# Designing a minibinder against an MmcQ/YjbR family DNA-binding protein

Target, an MmcQ/YjbR family DNA-binding protein: MAVIEDVRALGTQLERSYPVYVHGRLKFRVGQIVYVAFSLDESVMGFAFPKEERAALVGGDPRKFQMPSATDLRFNWVHADLASLEPAEARELVVDAWRMVVPQKLARAYDLAHPDGPG

Starting binder: QRPGETFRRMTPEGQRALLELRRVLEERRYDLSDPEVRRAFEEKAAALENSRNPADQLLKIHIEGFYAFLKRNPGRTGSLQFQRQKDALERL

Here is the predicted structure of the unmutated complex.
Amino acid sequence: MAVIEDVRALGTQLERSYPVYVHGRLKFRVGQIVYVAFSLDESVMGFAFPKEERAALVGGDPRKFQMPSATDLRFNWVHADLASLEPAEARELVVDAWRMVVPQKLARAYDLAHPDGPG
Amino acid sequence: QRPGETFRRMTPEGQRALLELRRVLEERRYDLSDPEVRRAFEEKAAALENSRNPADQLLKIHIEGFYAFLKRNPGRTGSLQFQRQKDALERL
Repeated sequence: MAVIEDVRALGTQLERSYPVYVHGRLKFRVGQIVYVAFSLDESVMGFAFPKEERAALVGGDPRKFQMPSATDLRFNWVHADLASLEPAEARELVVDAWRMVVPQKLARAYDLAHPDGPG
Repeated sequence: QRPGETFRRMTPEGQRALLELRRVLEERRYDLSDPEVRRAFEEKAAALENSRNPADQLLKIHIEGFYAFLKRNPGRTGSLQFQRQKDALERL
């Protein structure tokens, strides 16, 4: 069972990443790109995820993963119910989302430094 | 719902496609540089393109999503995302 505190440190620790609050909702950004965002009650984590793979992710575990709102369908974005995730699982989703918004060289450098994934 | 319920609702063509795809992927270790692996993904997705059966179309979604993942992430068979895709095919 994951909570926002399980991933909060990654929003600062991942290279070029910084946290912001927008209308009370926590978001992680690289530059101007939001790659993780939380619902106001912190129960849902939205995260960058390829549109081409999204239907399979949601279809494979619809209790855990859900499609974004209709207005967000055009973006590389998907939702997860945080309570349905293990903490390590939530951290890997955040790192995967971050990989999508940084240069590939930076993502590879992270993977080399963390062969067992995020701590 | 019970494990394998989607499989039981597929057409015979869908069932054959899933079983053959699983066999090829396991034999060839999900290695997309192997042309037999690429062919299996492409042929099984194509075989389901015109099916009106909802279970066949769910299979097609998983075939296409897994193929897209492997193309974008060569060599990442140890990742959690790989395991989700593999498990999704196994649980149909």

All structures and binding outcomes here were computed rather than measured.

## A68G + R72P + L80N

Per the model, A68G + R72P + L80N probably impaired recognition severely, leaving no reliable complex. In the starting binder, our template, Arg72 lay against target Pro50 and formed a salt bridge with Glu53, while Leu80 rested on target Glu89 and Glu92. Proline removed that charge and, like glycine at 68, may have destabilized helix 4.

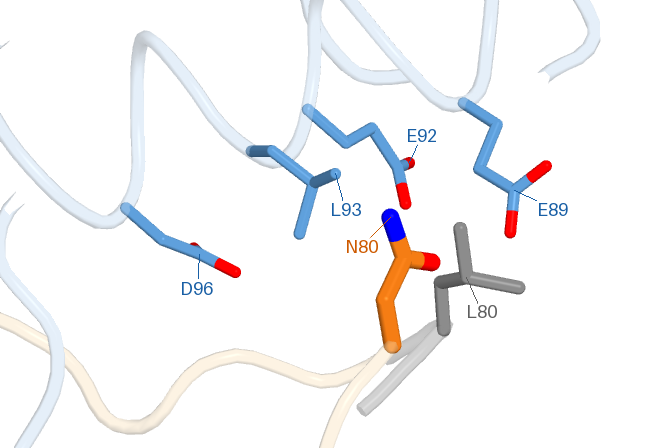
L80N overlaid on the template's pose near target Glu89, Glu92, Leu93 and Asp96, with the old side chain gray, the new one orange and target residues blue. Throughout, dashed lines are the polar contacts of just the one model drawn; the text follows the consensus of the predictions, so the two can differ.

## E64I + A68F + A88I

Introduced into this binder, E64I + A68F + A88I was a large predicted setback, with no dependable pose. Binder Glu64 had no steady partner, Ala68 grazed target Glu52 and Glu53, and binder Ala88 brushed target Gly60. Hydrophobic bulk may have suited these spots poorly.

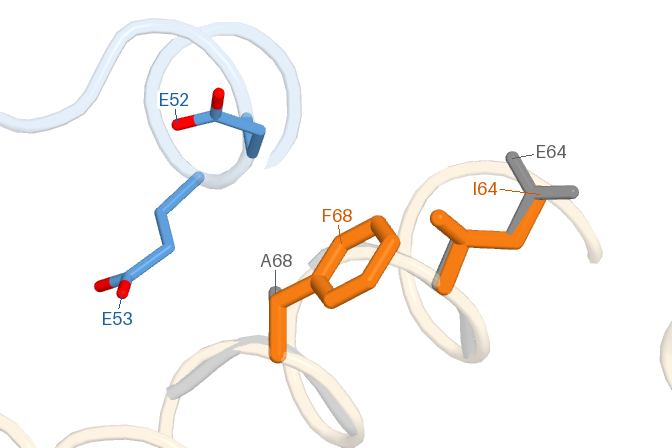
A68F and E64I overlaid on the template's pose near target Glu52 and Glu53.

## A68R + F69L + Q81N

In our computational screen, A68R + F69L + Q81N was predicted to weaken binding sharply. Binder Arg68 might have complemented the nearby glutamates, but no convincing complex emerged. Shortening binder Phe69 and Gln81 perhaps cost their respective contacts with target Glu53 and Phe49.

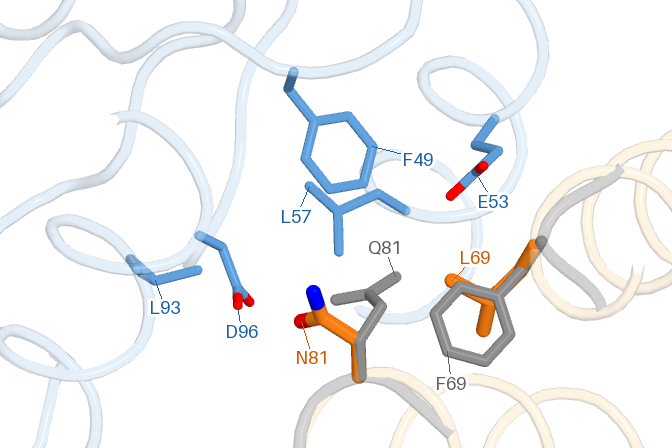
Q81N and F69L overlaid on the template's pose near target Phe49, Glu53 and Leu57.

## Q85K + A88M

The model suggested that Q85K + A88M badly impaired recognition, and could not place the binder confidently. Binder Gln85 had only skimmed target Glu53 and Ala56, and binder Ala88 only Gly60, so lost contacts hardly explained the result.

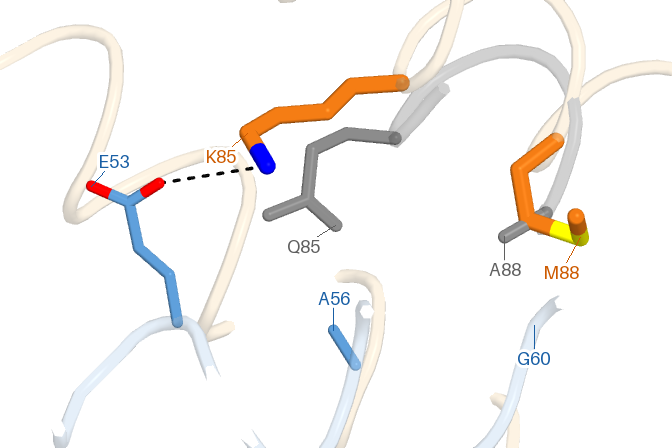
Q85K and A88M near target Glu53, Ala56 and Gly60.

## R72Q + A88G

In this binder, R72Q + A88G was a major setback for predicted binding, yielding no trustworthy pose. Neutral glutamine could not reproduce Arg72's salt bridge to target Glu53, and glycine may have loosened the binder's helix 5.

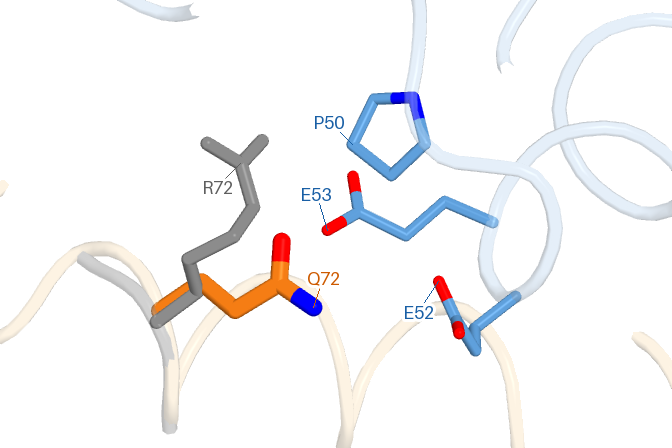
R72Q overlaid on the template's pose near target Pro50, Glu52 and Glu53.

## L80F + R84F + Q85E

Our screen predicted much weaker binding for L80F + R84F + Q85E, with no settled arrangement. Binder Arg84 had lain against target Phe65 and paired with Glu89. Removing its charge while adding a carboxylate near target Glu53 plausibly worked against this acidic surface.

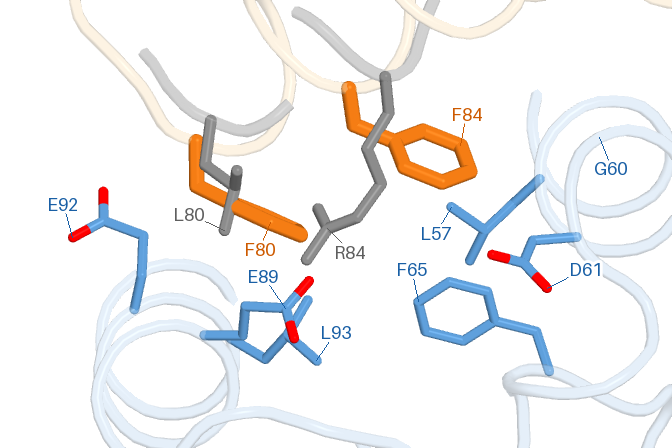
R84F and L80F near target Phe65, Glu89 and Glu92.

## E49K + Q81R

According to the model, E49K + Q81R probably harmed recognition greatly, and the pose became uncertain. Binder Glu49, in helix 3, had no steady target contact, whereas Gln81 touched target Phe49. A long, charged arginine may have fitted poorly there, so adding positive charge was evidently not enough.

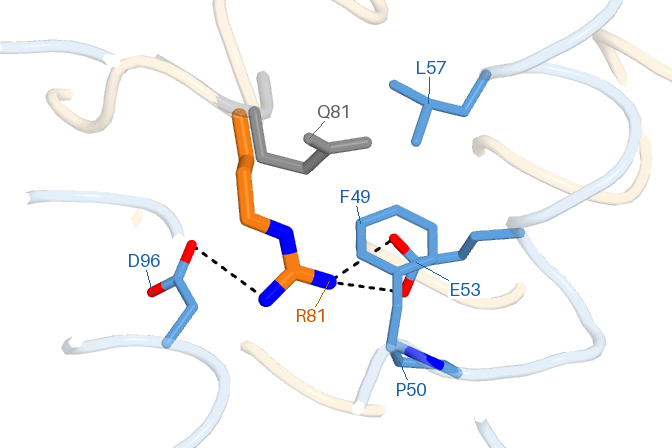
Q81R near target Phe49, Glu53, Leu57 and Asp96.

## R72A + A88N

Built into the template, R72A + A88N was a severe predicted setback, again without a credible complex. Alanine could supply neither Arg72's reach to target Pro50 nor its charge for Glu53, although asparagine beside target Gly60 may also have contributed.

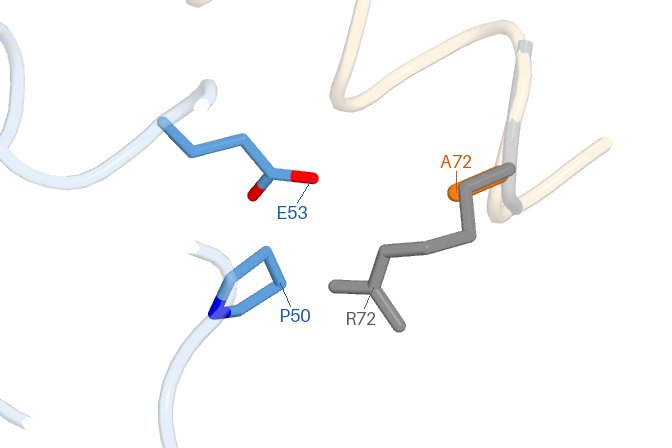
R72A overlaid on the template's pose near target Pro50 and Glu53.

## I61V + L80S + Q81M

In the screen, I61V + L80S + Q81M was predicted to weaken binding. Binder Val61 kept isoleucine's contacts with target Ala55 and Ala56, and Met81 reached target Leu57 as well as Phe49. Ser80 traded leucine's packing for a hydrogen bond to target Glu92, while binder Arg84 approached the like-charged target Lys64. The lost packing may have outweighed the gains.

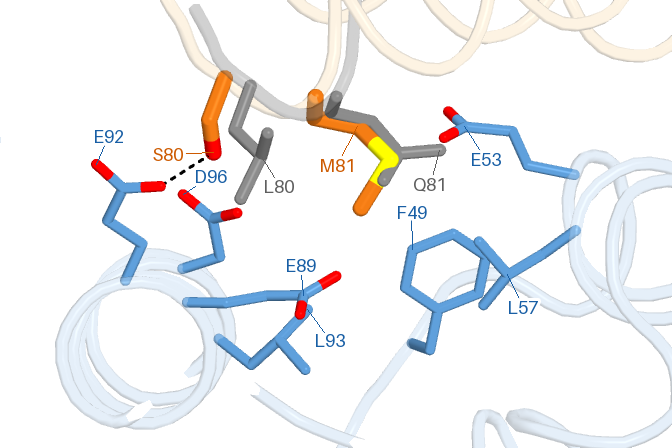
Q81M and L80S near target Phe49, Leu57, Glu89 and Glu92.

## R76K + Q81M

Per the model, R76K + Q81M probably impaired recognition. In the binder's loop, Lys76 gained a salt bridge to target Asp111 but, like arginine, remained near the positive Arg99. Binder Met81 again added target Leu57. These contacts did not explain the decline, though both candidates carrying Met81 ranked below the template.

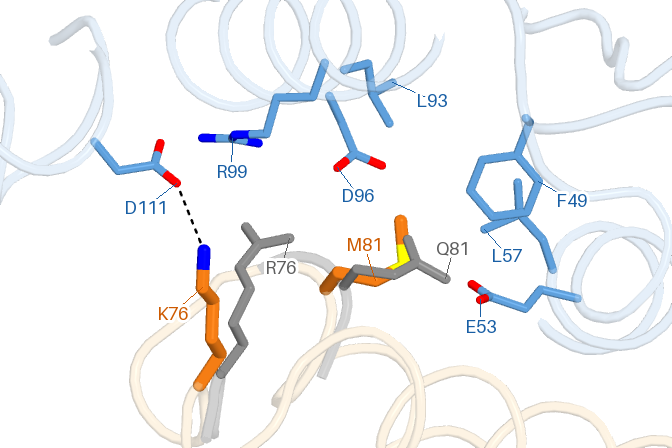
Q81M and R76K near target Phe49, Leu57, Arg99 and Asp111.

## F69Y + L80H

Introduced into this binder, F69Y + L80H was a predicted improvement and became the template. Binder Tyr69 preserved phenylalanine's contact with target Glu53. His80 kept leucine's partners, added target Ala88, and hydrogen-bonded to Glu92, including through backbone. Binder Gln81 also gained a backbone hydrogen bond to Glu92, and Ala68 settled against Glu53. A ring able to both pack and donate hydrogen bonds seemed well suited to this acidic patch, though neither replacement was tested alone.

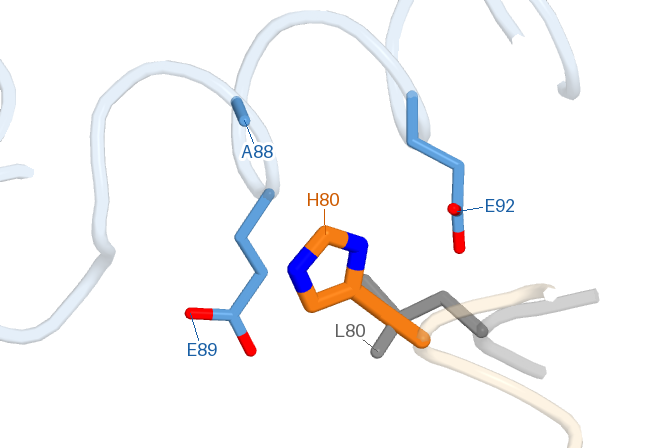
L80H near target Ala88, Glu89 and Glu92.

## I61L + R72G

Our screen predicted that I61L + R72G would weaken binding drastically, and no reliable pose remained. Leucine altered the shape facing target Ala55 and Ala56, while glycine erased the salt bridge to target Glu53. Every candidate lacking binder Arg72 had lost its pose, suggesting an anchoring role, although each carried another replacement.

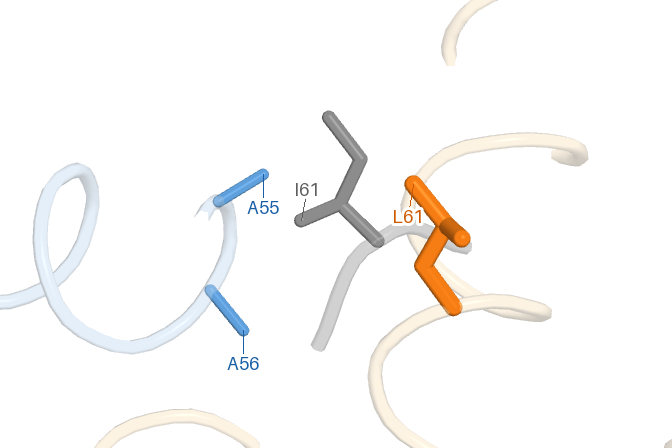
I61L near target Ala55 and Ala56.

## E64Y + A68H + Q85Y

By the model's account, E64Y + A68H + Q85Y probably enhanced recognition, and all three were carried into the template. Binder Tyr64 leaned on target Glu52, where glutamate had found no steady partner. His68 extended alanine's contact with target Glu53 to Glu52 and hydrogen-bonded to Glu53. Tyr85, replacing a marginal glutamine, lay against target Glu53 and Ala56 and also hydrogen-bonded to Glu53. Polar rings apparently covered the glutamates while still offering them partners.

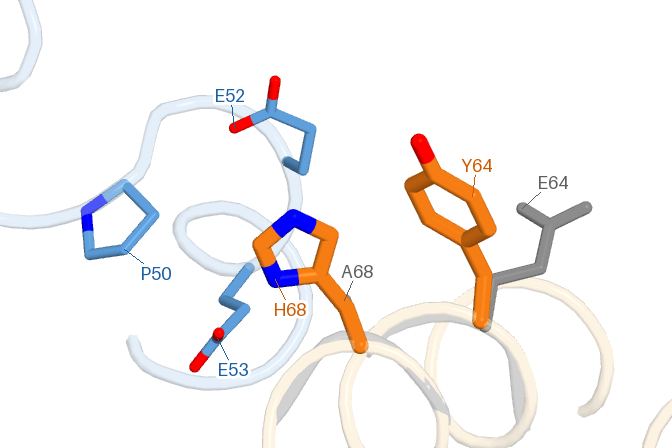
A68H and E64Y near target Pro50, Glu52 and Glu53.

## Y69H + Y85I

In this template, Y69H + Y85I was a large predicted setback that left the pose unresolved. Binder Tyr69 by now only brushed target Glu53, so the likelier cause was losing Tyr85, whose hydrogen bond isoleucine could not make. A role for Tyr69 in the binder's own fold remained possible.

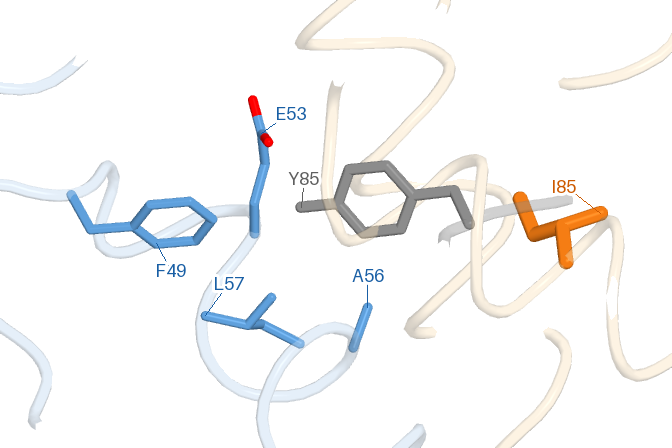
Y85I overlaid on the template's pose near target Phe49, Glu53, Ala56 and Leu57.

## H62L + H68N + H80L

In our screen, H62L + H68N + H80L was predicted to weaken binding greatly. Binder Leu62 retained target Ala56 and Leu58 picked up target Gly59, but Asn68 scarcely reached target Glu52 and Glu53, losing histidine's hydrogen bond. Binder Leu80 kept only its packing against target Glu89 and Glu92, and the hydrogen bonds from positions 80 and 81 to Glu92 disappeared. These polar losses plausibly drove the decline.

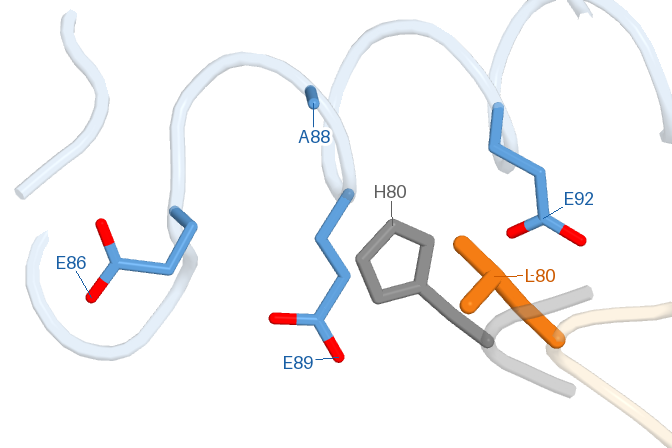
H80L near target Ala88, Glu89 and Glu92.

## Q81L + A88F

Per the model, Q81L + A88F probably impaired recognition severely. Binder Leu81 kept target Phe49 and added Leu93 but lost the backbone hydrogen bond to Glu92. Binder Phe88 pressed against target Gly60, and Tyr85 lost its hold on target Glu53. The new side chains may have shifted helix 5.

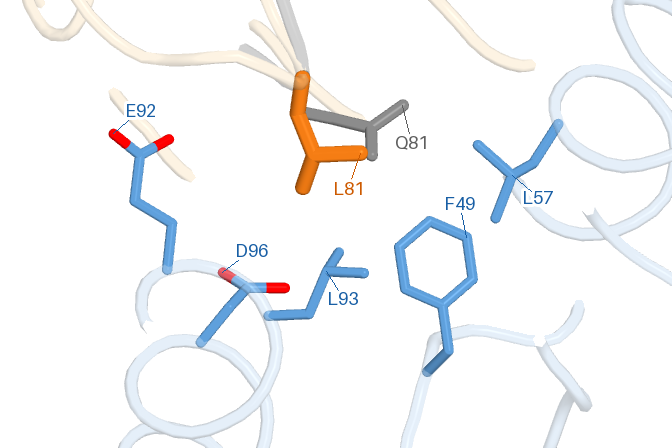
Q81L near target Phe49, Leu57, Glu92 and Leu93.

## The resulting binder and what the predictions favor

The best design carried E64Y + A68H + F69Y + L80H + Q85Y and ranked far above the start, with a confidently predicted interface.

Its sequence: QRPGETFRRMTPEGQRALLELRRVLEERRYDLSDPEVRRAFEEKAAALENSRNPADQLLKIHIYGFYHYLKRNPGRTGSHQFQRYKDALERL

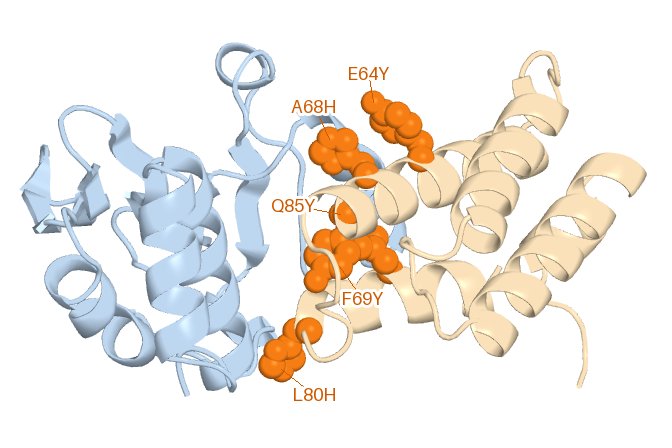
The final complex, with the target pale blue, the binder pale orange and side chains differing from the start as orange spheres.

The predictions favored polar rings and selected arginines against the target's glutamates. Around target Glu52 and Glu53, that meant binder Tyr64 for packing, His68 and Tyr85 for packing with hydrogen bonding, and Arg72 for a salt bridge. Around target Glu89 and Glu92, it meant a hydrogen-bonding ring at binder position 80 and a long cation at 84. Binder Ile61 and His62 covered target Ala56, Gln81 met Phe49, and Arg91 hydrogen-bonded to the backbone of Gly60.

The predictions argued against removing binder Arg72 or Arg84, putting purely hydrophobic side chains at 68, 80 or 85 in place of the polar rings, and replacing Gln81 or binder Ala88, where every alternative tried belonged to a poorer candidate. Because replacements always came in groups, these preferences remained inferences. Overall, the modelled target preferred side chains that both packed against its carboxylates and gave them hydrogen bonds over added hydrophobic bulk alone.